The surface this binder covers belongs to the retrovirus-related Pol polyprotein from transposon TNT 1-94 of Trichinella, possibly a single domain of it. It consists mainly of an exposed strand near the start of the target chain, together with a strand and a helix near its end. The 80-residue minibinder pairs its own first strand with the exposed one and lays helices across the neighboring surface.

Target sequence: MQYAKIEGKIKAKSLEPGDLLFWSLPLIKLNESSSGDFLSAVVASGNNAQSSAFHVAMIKNASSIIHSTTEKGVTEDDLLNYNNLHLNLGKSIIITAMKLTGQSASIKLKALNWTIEKIGKKYNDIFNESAVNSKGEEAYYSCQLVRKAYEYATGEQIFNVHLLNFNNKDGTENSFWIEYFALKNMSIPADAYGSHPAKMAQSPNLSKVFNTIVQDSQSNHQLHEQLIESLSLTT

Starting binder: SVLEKYKELYGADDEEDVLYNALAELKGVLTPEQRERAEEEGVPVVVRLRIDGNRLRMRTSVRFPDDDEPVPDVDAEVPI

A model of the two together, with the target as the first chain:
Amino acid sequence: MQYAKIEGKIKAKSLEPGDLLFWSLPLIKLNESSSGDFLSAVVASGNNAQSSAFHVAMIKNASSIIHSTTEKGVTEDDLLNYNNLHLNLGKSIIITAMKLTGQSASIKLKALNWTIEKIGKKYNDIFNESAVNSKGEEAYYSCQLVRKAYEYATGEQIFNVHLLNFNNKDGTENSFWIEYFALKNMSIPADAYGSHPAKMAQSPNLSKVFNTIVQDSQSNHQLHEQLIESLSLTT
Amino acid sequence: SVLEKYKELYGADDEEDVLYNALAELKGVLTPEQRERAEEEGVPVVVRLRIDGNRLRMRTSVRFPDDDEPVPDVDAEVPI
Repeated sequence: MQYAKIEGKIKAKSLEPGDLLFWSLPLIKLNESSSGDFLSAVVASGNNAQSSAFHVAMIKNASSIIHSTTEKGVTEDDLLNYNNLHLNLGKSIIITAMKLTGQSASIKLKALNWTIEKIGKKYNDIFNESAVNSKGEEAYYSCQLVRKAYEYATGEQIFNVHLLNFNNKDGTENSFWIEYFALKNMSIPADAYGSHPAKMAQSPNLSKVFNTIVQDSQSNHQLHEQLIESLSLTT
Repeated sequence: SVLEKYKELYGADDEEDVLYNALAELKGVLTPEQRERAEEEGVPVVVRLRIDGNRLRMRTSVRFPDDDEPVPDVDAEVPI
């Protein structure tokens, strides 16, 4: 029977409101045939062997997140209910909790309050840096919301922007994105700068607190307990 | 390998991630004093992984030096 023993001395880490949760696909799922849906295309656009993160949210408390989704735009969601959307589609997900290092609790709260003030804004379906969707409405995609919140709170850009990727690994244009933008009377914005959850997750300003797999209601509840415990260490 | 299967399931980068994940799951069974010590001093953690049929099984042990009452081992399992 296969066996491994891992041991070491480690220090526990805590989370604060304003710290981040990332959604990723398990590595096993990355090798499976894709249905060509939006989530799979976002994962492919990360083009990153180290991370399959496709979504990011800001922690409000152990039960509640602020994020921007295609269905609701900028919204407060119940974490367990949001995860159930993935589970109801038969998907397992990895949740990575990440602490923003080098920033005070008051800065994190300022960023969080900015995202709360943006509740009701739309999802940025064309990924432009001006934060305006295809209908001309103020809008944010998931990591754009987080990045702009911390730009507001700190007065500086602390998460990098980079050239967005809409290509397959071989450098050809991804057919999902071609069709996606064509439905909006656009070509792929090949020269656009922005951000992606997979690259944001690798930021030196973030420190991993835990990963957990969410594959059923028991593991979803386990995530909630981990967040309660990680947030209960008030400073 | 068992460790590679864990990494595929949890998105872990290295062995240290395994220890951090296990400690995060254990915080609820620690006393407030033990949690504070784990943050300030650190704590020895042992994780034993095995594949048993179609399940990955995990057992986590935590030992504080000078602790009169040992922390119970915590078991977890996931399908693979």

All structures and binding effects described here are computed, and none is measured. Each round mutates the baseline, meaning the best binder so far.

Round 1. What does E8K/Y10H/A12S do to binding?

Prediction: It impairs binding, so the starting design remains the baseline. In the binder's first helix, Y10 rests against target T212 and I213, which the smaller histidine only grazes. Binder positions 8 and 12 make little contact before or after, and binder D13 loses its salt bridge to target K208. Poorer packing may contribute, but no single mutation can be blamed.

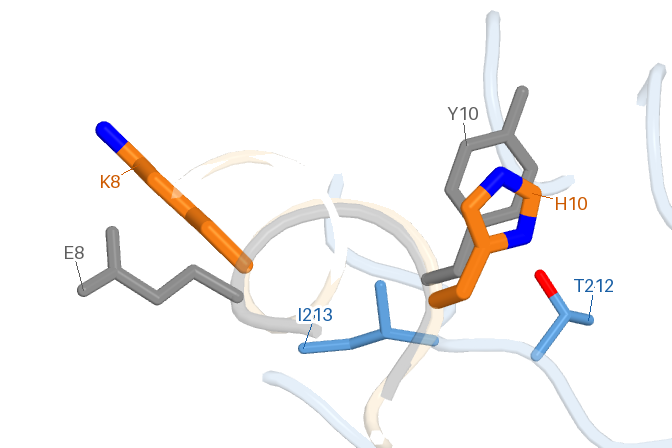
Y10H and E8K near target T212 and I213, with the old binder laid onto the new pose, old side chains gray, new ones orange and target residues blue. In every panel, a dashed line is a polar contact in that particular model; a bond that most other predictions lack is treated as absent in the text.

Round 2. Is G28P positive, negative or null for affinity?

Prediction: Null, most likely, and the baseline stays. In the binder's second helix, proline sits against target E229, which glycine hardly reaches, but the added contact brings no clear benefit.

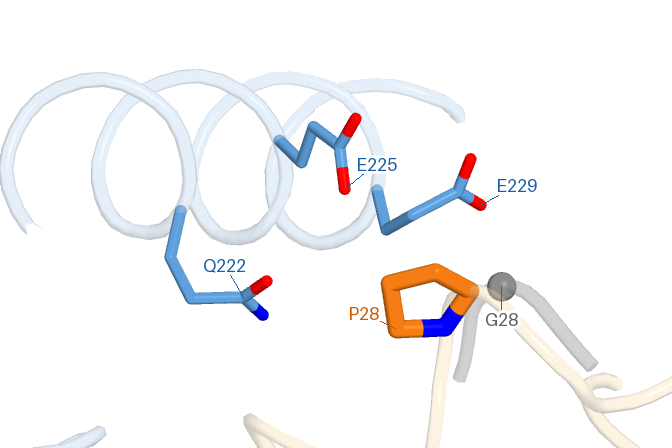
G28P beside target Q222, E225 and E229.

Round 3. Would N21F hurt the binder's grip on the target?

Prediction: Yes, it would weaken binding, and it is dropped. Binder N21, in the second helix, hydrogen-bonds to the backbone of target N211. Phenylalanine touches more of the target, spanning K208, F210 and N211, but its ring cannot make that bond. The broader contact apparently fails to compensate.

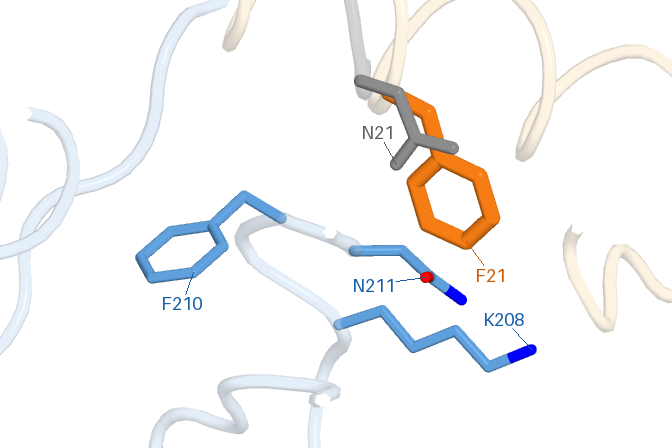
N21F with target K208, F210 and N211.

Round 4. How does V46T rate: helps, hurts or neutral?

Prediction: It helps, and joins the baseline. On the binder's first strand, valine and threonine both lie against target K5 and E7, so the contacts do not explain the gain. Threonine keeps the branched shape that suits a strand, and its hydroxyl may better match these charged neighbors.

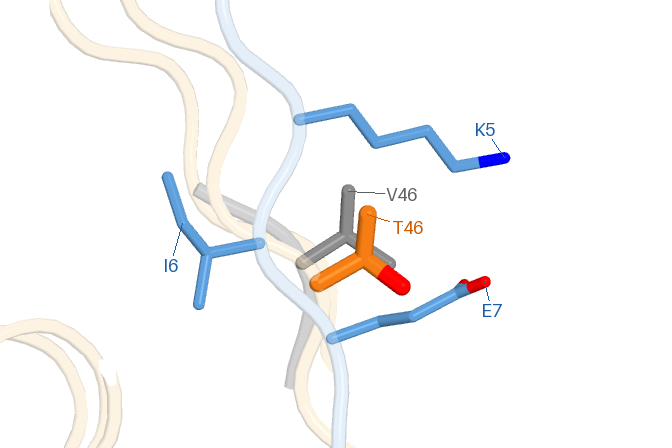
V46T across from target K5, I6 and E7.

Round 5. What effect does D17Q/N21Y/L49F have on binding?

Prediction: It impairs binding greatly, and the set is discarded. Glutamine at binder position 17 gives up a salt bridge to target K208, and binder D13 loses its own. Tyrosine at 21 hydrogen-bonds to that lysine in place of the target's N211 backbone. On the binder strand, F49 keeps its backbone pairing and packs against target A4 as well as I6. Losing both charge pairs is a plausible cost, though the mutations are not separated.

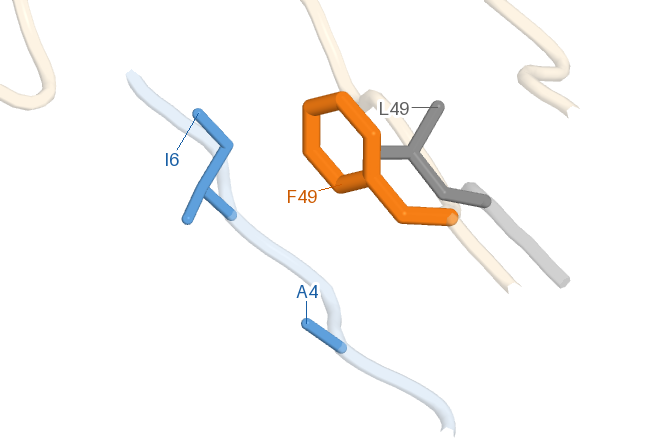
L49F next to target A4 and I6.

Round 6. For affinity, is Y20R/N21D/V43P positive, negative or null?

Prediction: Negative, most likely, so none is kept. Like the tyrosine before it, binder R20 contacts target I10 and K13, but it brings a positive charge close to that lysine. Binder D21 retains the bond to target N211, and binder P43 retains a backbone bond to target I10. Charge repulsion is one possible cause, with the other two mutations still suspects.

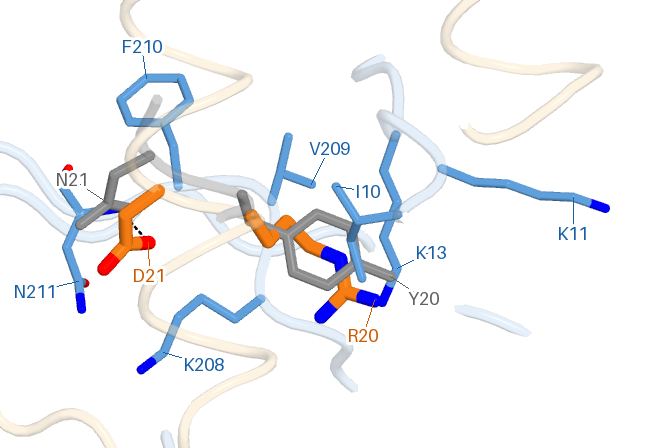
Y20R and N21D among target I10, K13, K208 and N211.

Round 7. Would E39Q loosen the binder's hold?

Prediction: Yes, binding would weaken, and the baseline stands. In the binder's third helix, E39 leans on target A12. The uncharged glutamine leaves that contact and hydrogen-bonds to the backbone of target T234, while binder G11 loses its bond to target N211. Why this exchange is unfavorable is unclear.

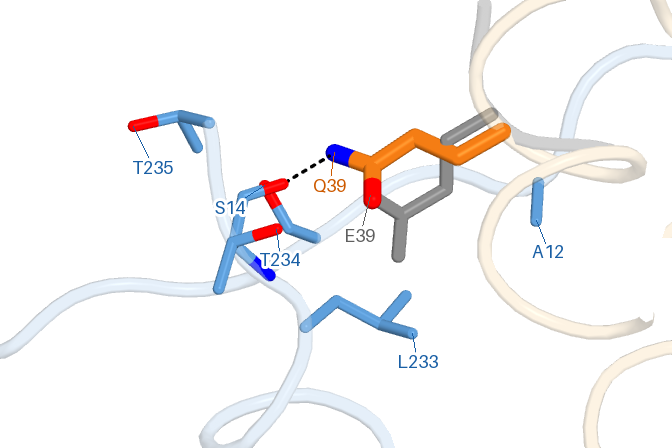
E39Q with target A12, L233 and T234.

Round 8. Does E25F/G28P/V43A help, hurt or make no difference?

Prediction: It helps, and all three mutations enter the baseline. Binder E25 scarcely meets the target, whereas F25 lies against target Q222 and bonds to it through its backbone. Binder P28 contacts target E225 and E229, and A43 preserves the pairing with target I10. Binder E8 also gains a backbone bond to target L27. Fuller coverage of the target helix may explain the gain, although G28P alone is neutral in round 2.

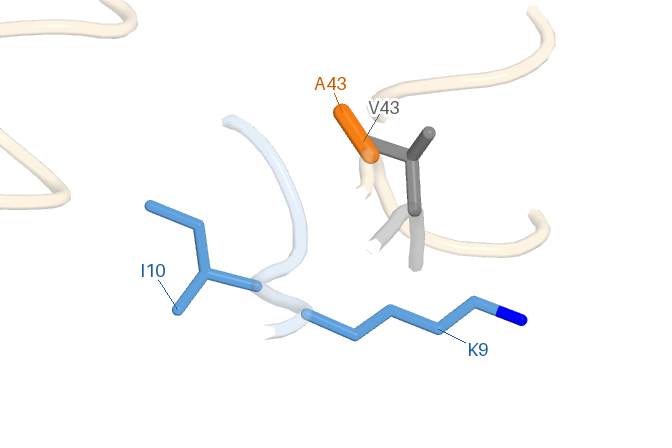
V43A beside target K9 and I10.

Round 9. How does E8L/A24I/A38M affect binding?

Prediction: It impairs binding severely and is set aside. Binder A24 fits against target F210, while the larger isoleucine meets target T212, Q222 and Q226 instead. Nearby, binder F25 loses its bond to target Q222, and P28 its packing against target E225. Binder L8 and M38 keep their backbone bonds. Crowding at position 24 is a reasonable but unisolated explanation.

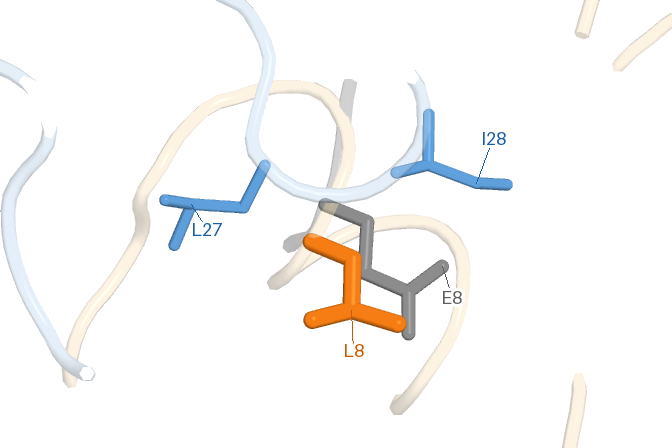
E8L with target L27 and I28.

Round 10. Should F25Y/G42Y/L49F count as positive, negative or null for affinity?

Prediction: Strongly negative, most likely, leaving the baseline as it is. Binder Y25 still touches target Q222 but lacks the backbone bond. Tyrosine at loop position 42 spreads over target K9, I10 and K11, which glycine only brushes, and F49 again adds packing against target A4. The extra bulk may disturb the fit, but the responsible mutation is unknown.

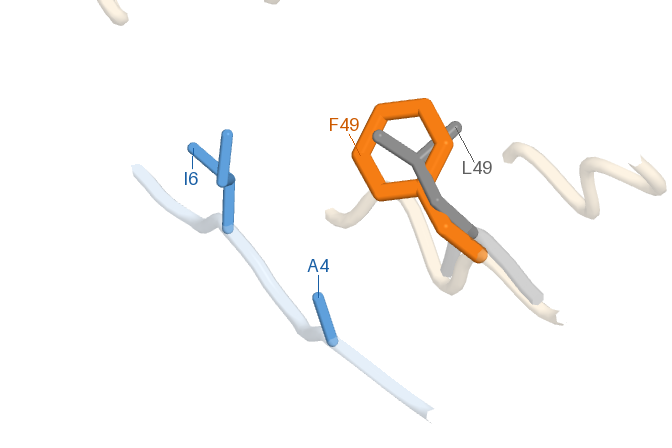
L49F alongside target A4 and I6.

Round 11. Would K27L hurt the binder's grip?

Prediction: No, it would improve it, and the mutation is carried forward. In the binder's second helix, leucine keeps lysine's contact with target E229 and gives up its hydrogen bond to the backbone of target K13. Elsewhere, binder G11 bonds to target K208, while binder E39 and V78 meet target L233 and I213, respectively. A nonpolar side chain may settle more easily here, letting other contacts form.

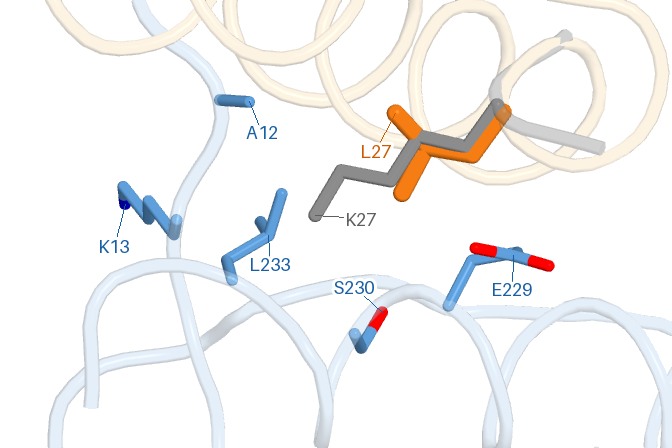
K27L among target A12, K13, E229 and L233.

Round 12. What does L19I/F25Y/R50N do to binding?

Prediction: It impairs binding greatly and is rejected. In the baseline, binder L19 lies across target I6, E7, G8 and I10, F25 meets target Q222, and R50 touches target M1. The variant cannot be placed on the target with confidence, so there are no new contacts to explain the loss.

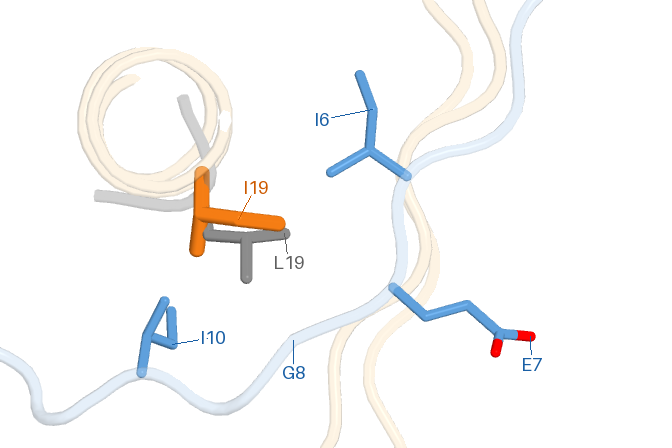
L19I with target I6, E7, G8 and I10.

Round 13. On the present baseline, is E39Q positive, negative or null?

Prediction: Null, most likely, and glutamate stays. Both side chains now rest against target L233 and T234 and hydrogen-bond to the latter's backbone, a job that needs no charge. The contrast with round 7 suggests that a mutation's effect depends on the surrounding design.

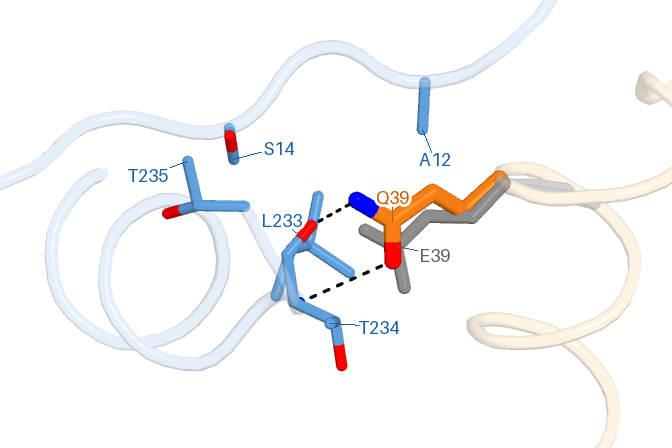
E39Q near target L233, T234 and T235.

Round 14. Is P79R helpful, harmful or neutral?

Prediction: Neutral, so it is not adopted. In the binder's third strand, proline only skims target K29 and Q215. Arginine packs against the latter and adds a backbone hydrogen bond to it, but binder I51 loses its pairing with target Q2. These changes may offset each other.

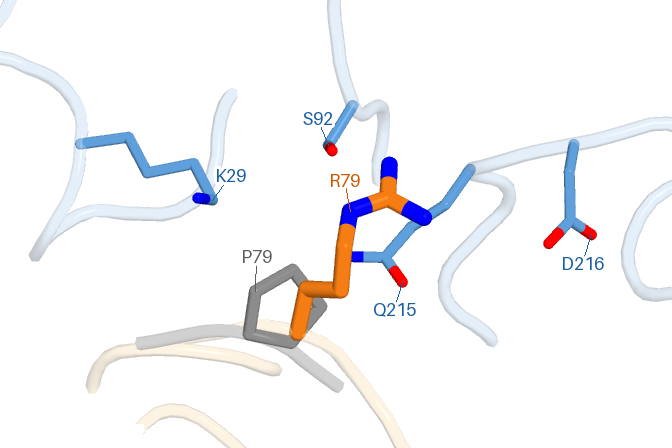
P79R with target K29, S92, Q215 and D216.

Round 15. Would E40Q weaken the binder's hold?

Prediction: No, binding should hold steady, and the baseline is unchanged. Either residue at this third-helix position makes only glancing contact with target K11, so the charge probably contributes little.

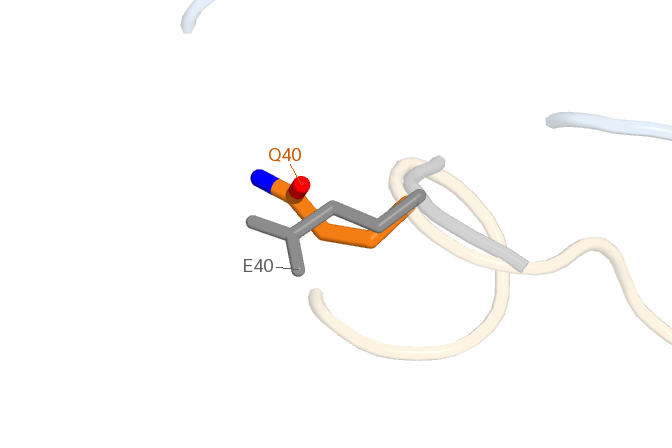
E40Q, with no target residue close enough to be drawn.

Round 16. How does Y10K rate: helps, hurts or neutral?

Prediction: It hurts badly, and tyrosine is retained. Lysine gains a backbone bond to target N211 but loses the ring's packing against target I213. Binder E8 and F25 also lose their backbone bonds to the target. As with the histidine in round 1, reduced contact with I213 accompanies a worse outcome, suggesting that tyrosine helps seat the binder.

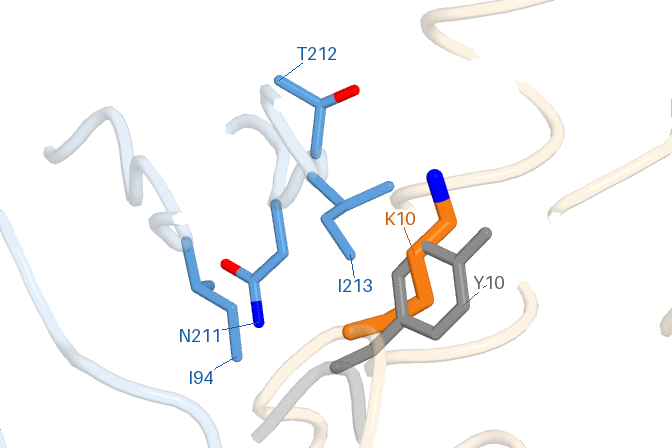
Y10K near target I94, N211, T212 and I213.

Round 17. What effect does V45Y have on binding?

Prediction: It impairs binding sharply and is dropped. On the binder's first strand, V45 pairs with target G8 and rests against target I10. Tyrosine keeps both interactions and adds packing against target G8 and K9, while binder F25 loses its bond to target Q222. The ring may be too large for the space that valine fills.

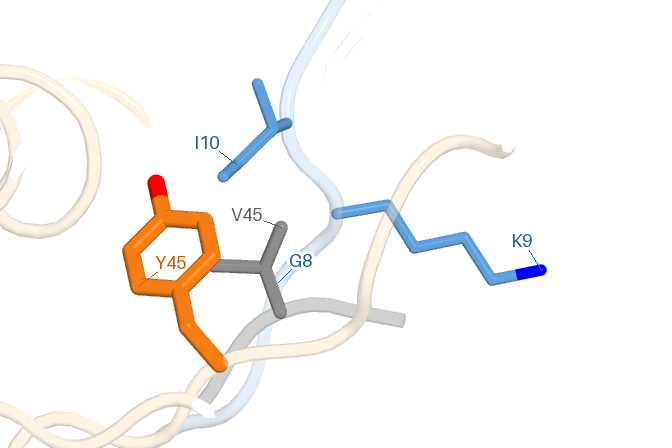
V45Y beside target G8, K9 and I10.

Round 18. Is I51V positive, negative or null for affinity?

Prediction: Null, most likely, and the baseline stands. Both residues pair with target Q2 through the backbone, which presumably makes the loss of one side-chain carbon unimportant.

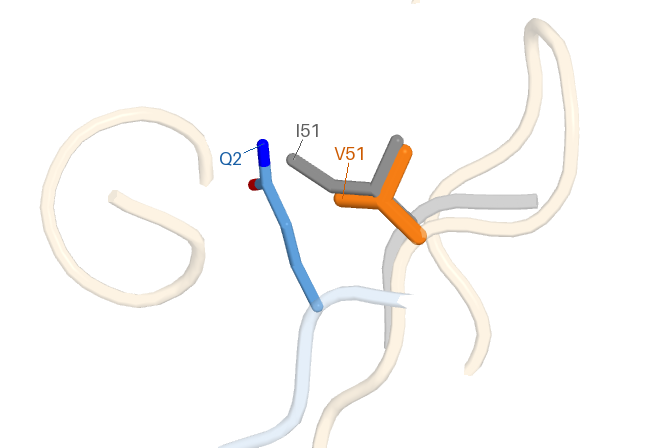
I51V opposite target Q2.

The best design overall carries E25F/K27L/G28P/V43A/V46T. It is predicted to bind far better than the starting binder, and its interface is modelled with confidence.

Final binder: SVLEKYKELYGADDEEDVLYNALAFLLPVLTPEQRERAEEEGAPVTVRLRIDGNRLRMRTSVRFPDDDEPVPDVDAEVPI

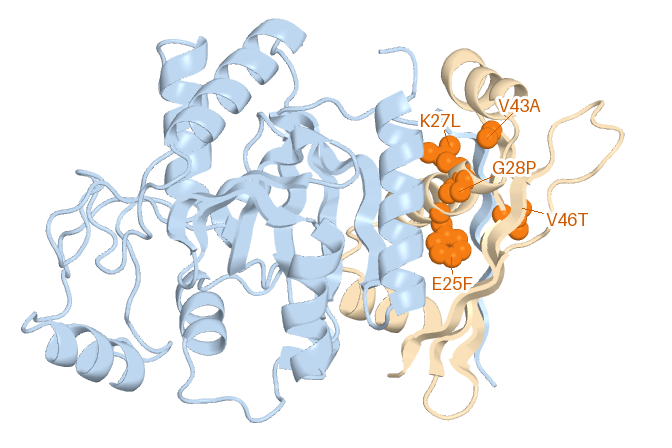
The final complex, with the target pale blue, the binder pale orange and side chains that differ from the start as orange spheres.

The predictions favor a binder whose strand, from position 43 to 51, pairs with the target backbone from I10 to Q2. Compact side chains suit its middle: valine over tyrosine at 45, and threonine over valine at 46, beside target K5 and E7. In the binder's helices, they favor tyrosine at 10 against target I213, asparagine at 21 bonding to the target's N211 backbone, and leucine at 27 beside target E229. Binder F25 and P28 against the target helix are favored as a group with A43. The best design also keeps acidic D13 and D17 by target K208, L19 over the target strand and a small A24 against target F210, though none is tested alone.

The mutations to avoid, by these predictions, are lysine at binder position 10 and aromatic rings at 21 or 45. Added bulk at 24, 42 or 49, tyrosine at 25 and positive charge near target K13 are suspect, but appear only in combinations. The changes tried at binder positions 40, 51 and 79 make little computed difference, and extra contact alone is no assurance of better predicted binding.